# Shaping a nanobody against peptidase inhibitor I78

The nanobody covered a surface of strands, loops and a little helix on peptidase inhibitor I78 from Erythrobacteraceae, where aromatic side chains lay among charged and polar ones.

The target sequence, possibly one domain of the protein: MASTAGNGADRAEAVPPPSNAMVCDAAPAQSFAGRGADQAVGDAILKASGARSLRWGPPNSAWTMDYREDRVNVRYDAQMIITDITCG

The starting nanobody: QVQLVESGGGLVQAGGSLRLSCAASGRTSNIFEYGWFRQAPGKERDIVAAIGSGSGSTYYADSVKGRFTISRDNAKNTVYLQMNSLKPEDTAVYYCNADWYDFDTGEGDDSWGQGTQVTVSS

In silico complex, binder last:
Amino acid sequence: MASTAGNGADRAEAVPPPSNAMVCDAAPAQSFAGRGADQAVGDAILKASGARSLRWGPPNSAWTMDYREDRVNVRYDAQMIITDITCG
Amino acid sequence: QVQLVESGGGLVQAGGSLRLSCAASGRTSNIFEYGWFRQAPGKERDIVAAIGSGSGSTYYADSVKGRFTISRDNAKNTVYLQMNSLKPEDTAVYYCNADWYDFDTGEGDDSWGQGTQVTVSS
Repeated sequence: MASTAGNGADRAEAVPPPSNAMVCDAAPAQSFAGRGADQAVGDAILKASGARSLRWGPPNSAWTMDYREDRVNVRYDAQMIITDITCG
Repeated sequence: QVQLVESGGGLVQAGGSLRLSCAASGRTSNIFEYGWFRQAPGKERDIVAAIGSGSGSTYYADSVKGRFTISRDNAKNTVYLQMNSLKPEDTAVYYCNADWYDFDTGEGDDSWGQGTQVTVSS
């Protein structure tokens, strides 16, 4: 195995994101749907999506009506399970 | 769980400056992001600027980039909006917003301040 064992430290190429170009793409983050909502999973979603910020959506809460291309939105249910991951 | 109180609004001539403040209290450690929004008469409430509570990452609406600056004083749990080169179209009620989440209980929501009026005369 060319990669060393670790928590994915050997998975990533050290390519910095483009300067000032933090545009959300929800597709790479979809594998996190069904996972428990917590800060560690949120950090992984933020990194996978390329977004600058993450907004959590608890059950029955309404989000503000603004659209932000740099934000990933993560909805979770009453059991704290992630149900939807979208950009905006 | 989180209370927000805005201050600093008022009447100012075009080209002038104002500094808005938003003091947060309550469970402020649960806040993930602060935002400033504004609502002009007959219009929807629009985002102006936002700042991450831990990261300090900022976001600005295109209409205010280069003129407005959001900042935070962590020791005071206070967020500021420095508004320079004000224009009549900046006239609105400005609202502070905080997105908060408590993963221990599953609770979370947006908290809003009461709003502060900014009026820019020509």

All structures and effects on binding came from computational prediction, and none was measured. Residues are numbered sequentially along each chain, without an antibody numbering scheme.

Initially, the binder's CDR3 lay over target W56 and Y76, CDR1 reached target W56 and R68, and CDR2 met target R52, R68 and D70. The framework covered target T64 and D66. Each round altered the working design, the best sequence so far.

## The CDR3 aromatics and the CDR1 salt bridge

Round 1 made F103->E/D110->L. Binder F103 had rested against target A37, D38, Q39, W56 and M80, while D110 grazed target A62, W63 and T64. The variant was predicted to bind worse than the working design. It could not be placed reliably, perhaps because a carboxylate suited neither the nonpolar groups nor the charge of target D38.

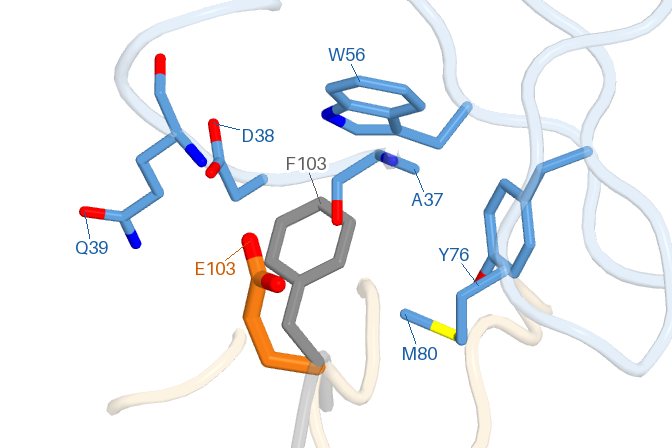
F103->E overlaid on the earlier pose, with the old side chain gray, the new one orange, and target residues including D38 and W56 blue. Each close-up shows one of several predicted models, with close polar atoms joined by dashes; the text counts only contacts that most of the models share.

Round 2 tried Y101->R alone. The tyrosine had packed against target W56 and P58 and hydrogen-bonded to the W56 backbone. This binder was expected to stick less well, and its position was uncertain. A long, charged side chain probably made a poor partner for the tryptophan.

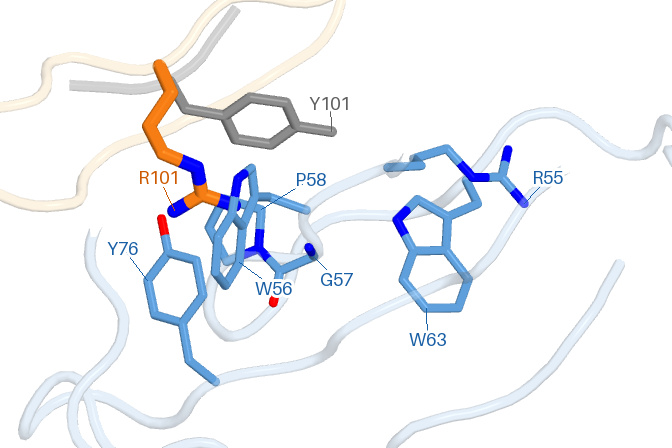
Y101->R on the earlier pose, near target W56 and P58.

Round 3 combined E33->K/F103->Q/G108->L. Binder E33 had formed a salt bridge with target R68, F103 had covered the patch around target W56, and G108 had brushed target P58 and S61. Predicted affinity worsened, and no dependable pose emerged. Lysine facing arginine may have caused repulsion, although the other substitutions could have contributed.

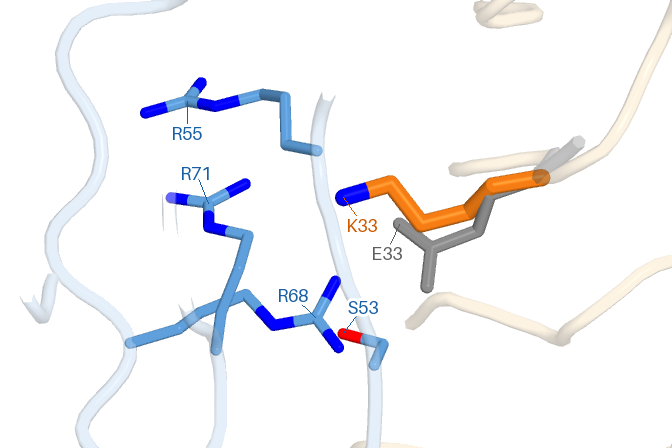
E33->K on the earlier pose, near target S53 and R68.

Round 4 introduced S57->K/F103->K, replacing a serine that lay against target R52 and the ring beside target W56. The modelled consequence was weaker binding. The pose was unresolved, but positive charge plausibly suited neither neighbor.

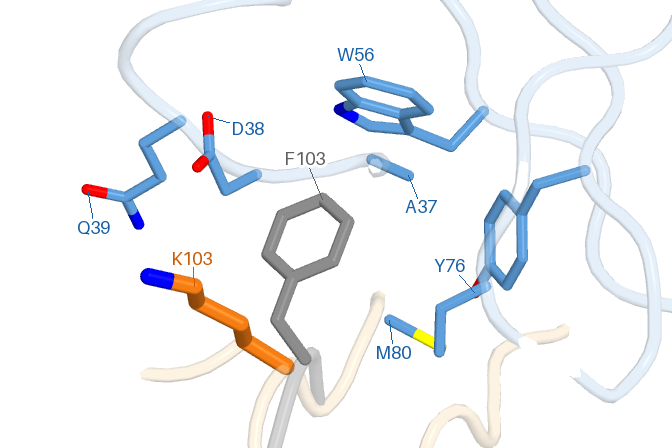
F103->K on the earlier pose, near target D38, W56 and M80.

Round 5 made only E33->D, shortening the partner of target R68. The predicted complex was looser, with no trustworthy placement. Since the charge was preserved, the extra reach of glutamate probably mattered.

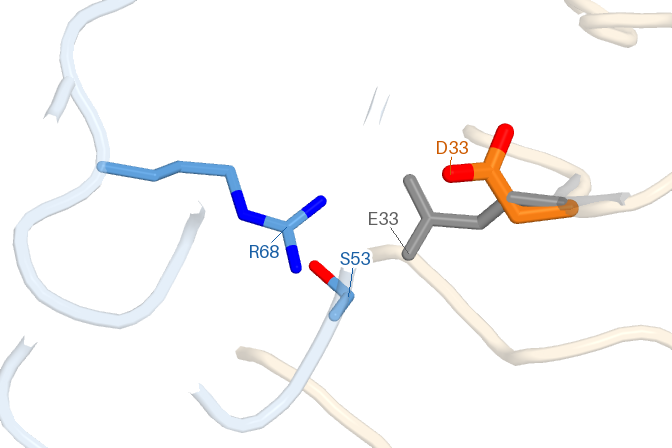
E33->D on the earlier pose, near target S53 and R68.

## CDR2 and the flanks of CDR3

Round 6 applied G52->N/D110->N to the still unchanged starting sequence. Binder G52 had lacked a steady contact, and D110 had skimmed the target loop from A62 to T64. The prediction was better, and both substitutions entered the working design.

Binder N110 hydrogen-bonded to the backbone of target A62, and N52 lightly met target S53. Elsewhere, binder S57 gained a hydrogen bond to target R52, while Y101 lost its packing with target P58. An amide can donate a hydrogen bond where a carboxylate cannot, which may have helped, but neither substitution was tested alone.

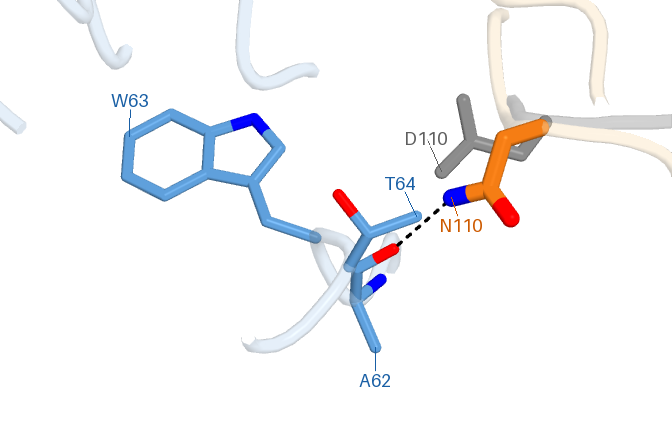
D110->N beside target A62, W63 and T64.

Round 7 tried E33->A/Y59->Q. Binder E33 had bonded with target S53 and R68, and Y59 had leaned on target R68 and D70. The variant was predicted to hold the target far less well and had no reliable pose. Removing both a countercharge and a ring probably left target R68 poorly supported.

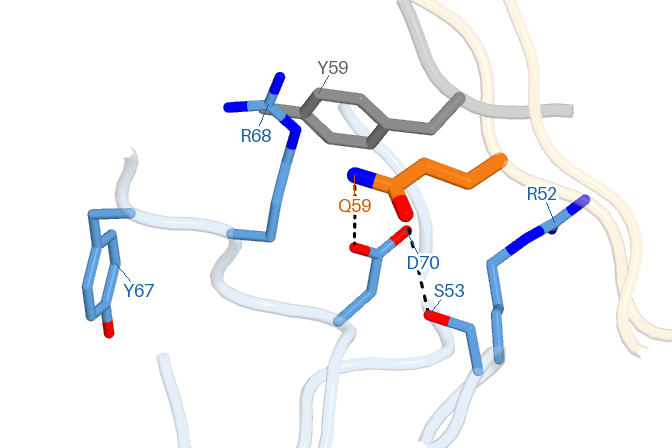
Y59->Q beside target R68 and D70.

Round 8 made Y101->G/G106->I/G108->T. Binder Y101 had contacted target W56, the G106 backbone had hydrogen-bonded to target Y76, and G108 had grazed target P58 and S61. Computed affinity fell sharply, leaving the placement uncertain. Lost packing, or branched residues restricting a glycine-containing loop, could have been responsible.

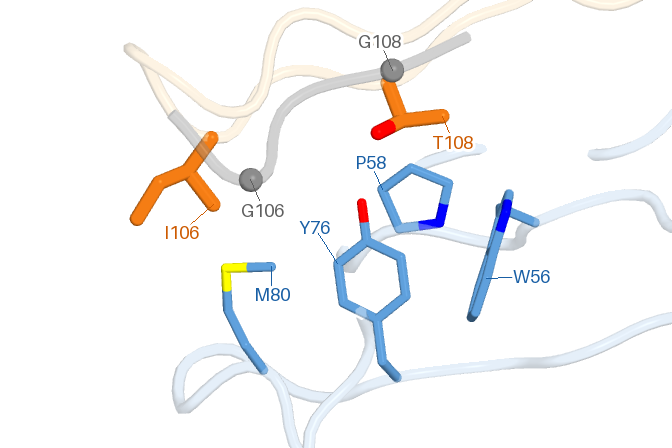
G106->I/G108->T on the earlier pose, near target P58 and Y76.

Round 9 introduced S57->M/G106->D/D109->N. Binder S57 and G106 had hydrogen-bonded to target R52 and Y76 respectively, while D109 just reached target S61 and A62. The predicted result was much weaker binding, without a clear pose. Glycine 106 had again been replaced, suggesting, though not establishing, that its flexibility mattered.

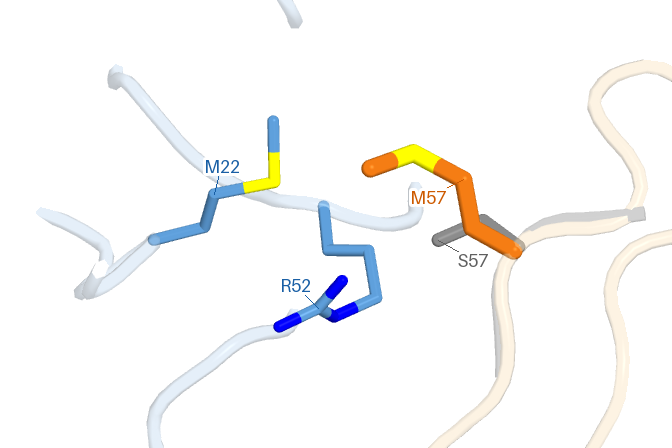
S57->M on the earlier pose, near target M22 and R52.

## The patch around target W56

Round 10 paired F103->I/D109->Y. Binder F103 had packed against target A37, D38, W56 and M80, and D109 had skimmed target S61 and A62. The complex was predicted to be far looser, and its geometry was unsettled. Isoleucine's branch next to the backbone or tyrosine's bulk may have fitted badly.

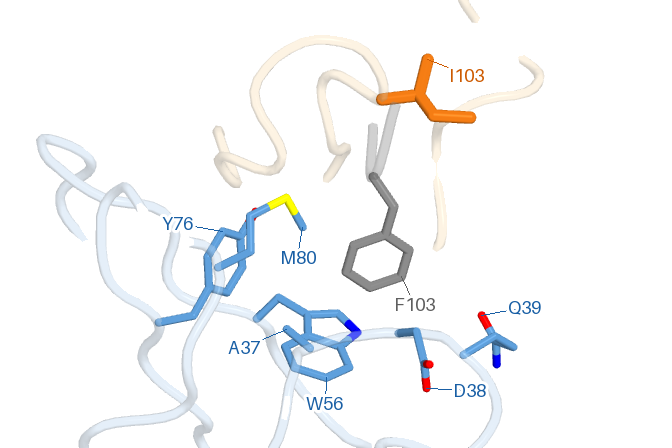
F103->I on the earlier pose, near target D38, W56 and M80.

Round 11 made Y101->V, replacing the ring that lay on target W56. Against the working design, predicted binding was far better, and the valine was kept.

Binder V101 packed against both W56 and Y76 of the target. Binder F32 gained packing with target W56 and D109 a hydrogen bond to target S61, although E33 lost its bond to target S53 and S57 largely released target R52. Given the arginine and glycine variants, a compact nonpolar side chain seemed to let the loop settle while still covering the tryptophan.

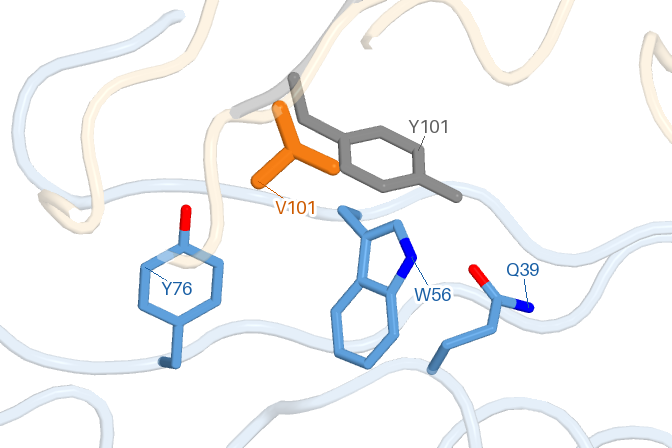
Y101->V beside target Q39, W56 and Y76.

Round 12 tried S57->N/F103->V/G108->S. Binder F103 had still covered its patch around target W56, whereas S57 only brushed target R52, and G108 target P58 and S61. This binder was expected to stick far less well and could not be positioned reliably. Valine may have been too short at 103, or the glycine may have been missed.

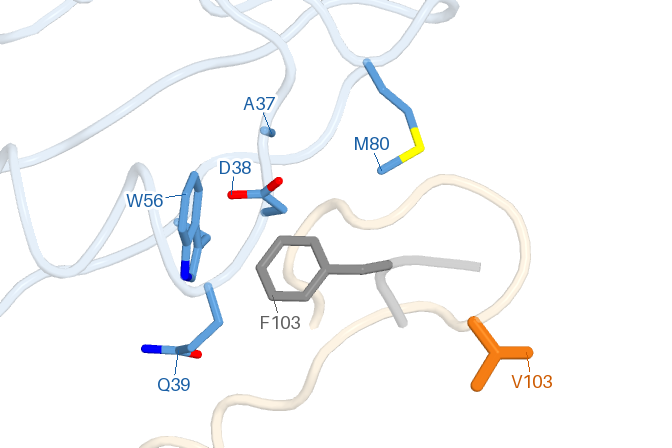
F103->V on the earlier pose, near target A37, W56 and M80.

Round 13 combined D99->E/F103->I/G108->H. Binder D99 had grazed target R55, and F103 and G108 had the contacts just described. Modelled affinity dropped steeply. No dependable contacts explained the loss, though isoleucine at 103 and replacement of G108 had each accompanied earlier losses.

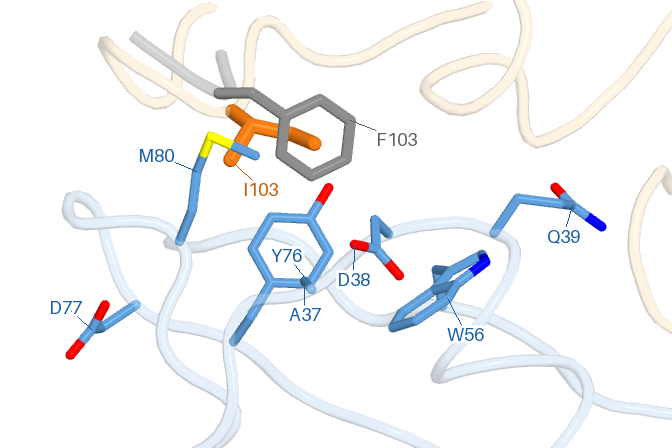
F103->I beside target D38, W56 and M80.

Round 14 introduced F32->K/S57->A/F103->L. Binder F32 had rested on target R55 and W56, S57 had brushed target R52, and F103 had met target A37, D38, W56 and M80. The predicted consequence was stronger binding, and all three were carried forward.

Binder L103 packed against target D38 and W56, while K32 and A57 only grazed target Q39 and R52 respectively. Binder I47 gained packing with target R68, and Y59 with target D70, but V101 lost its packing with target Y76, and D109 its bond to target S61. Leucine branches farther from the backbone than isoleucine or valine and perhaps fitted more easily, but the gain could not be assigned to one substitution.

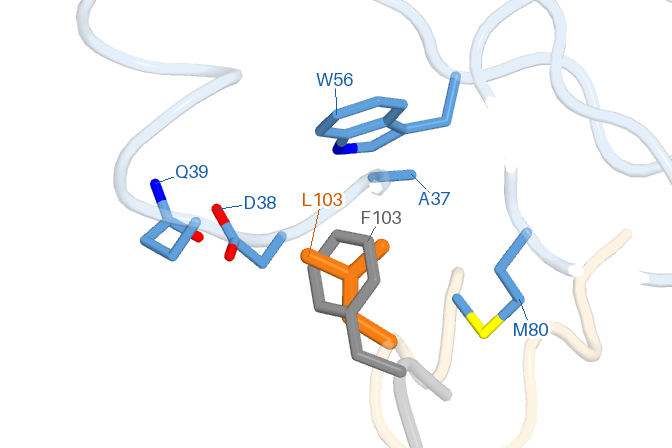
F103->L beside target D38 and W56.

Round 15 made L103->I/D104->I/N110->G. Binder L103 had lain against target D38 and W56, with D104 lightly touching target M80 and N110 target A62 to T64. The computed complex was much looser and lacked a settled pose. Branching at 103 was again a possible cause, alongside the other two changes.

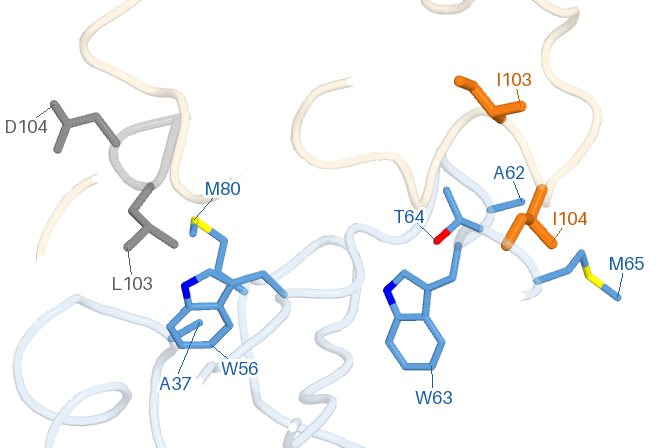
L103->I/D104->I on the earlier pose, near target W56 and M80.

## Around target R52 and R68

Round 16 tried E33->D/T58->L/E107->D. Binder E33 had bonded with target S53 and R68, the T58 backbone had hydrogen-bonded to target R52, and E107 had skimmed target P58 and Y76. The prediction was worse, so the working design stood. Binder L58 and D107 preserved those contacts, while D33 kept the salt bridge but lost the hydrogen bond to target S53. As in round 5, shorter reach was a plausible cause.

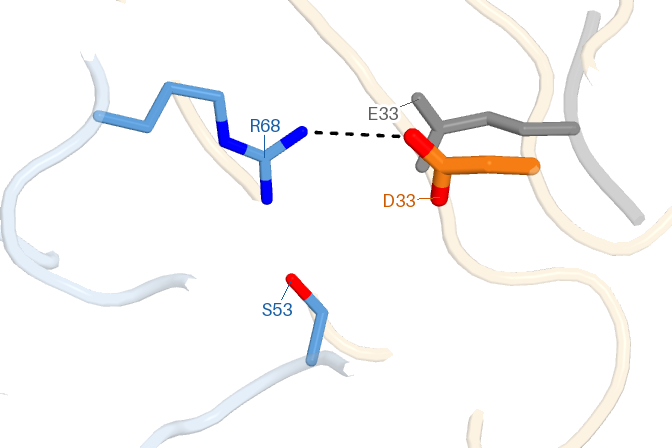
E33->D beside target S53 and R68.

## The interface as a whole

The best design came from round 14 and carried F32->K/G52->N/S57->A/Y101->V/F103->L/D110->N. Its interface was modelled with confidence, and its predicted binding was far better than at the start.

Its sequence: QVQLVESGGGLVQAGGSLRLSCAASGRTSNIKEYGWFRQAPGKERDIVAAINSGSGATYYADSVKGRFTISRDNAKNTVYLQMNSLKPEDTAVYYCNADWVDLDTGEGDNSWGQGTQVTVSS

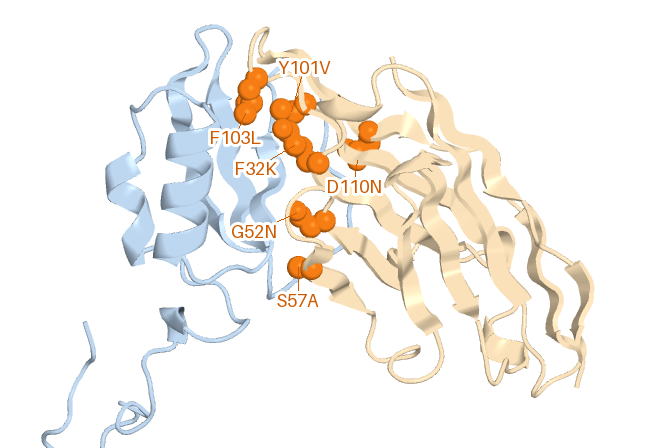
The whole final complex, with the target pale blue, the binder pale orange and side chains that differ from the start as orange spheres.

The predictions favored nonpolar cover for target W56, with valine at binder position 101, the only substitution shown to help by itself, and leucine or phenylalanine at 103. Around target R68, they favored glutamate at binder position 33, accompanied by Y59 and I47. Backbone hydrogen bonds from binder T58 and G106 to target R52 and Y76 supported these contacts, as did framework F37 and W112 against target T64.

The predictions disfavored arginine at binder position 101 and aspartate at 33. On the less direct evidence of combined substitutions, they also argued against removing the negative charge at 33, placing polar, charged or beta-branched side chains at 103, and replacing the CDR3 glycines at 106 and 108.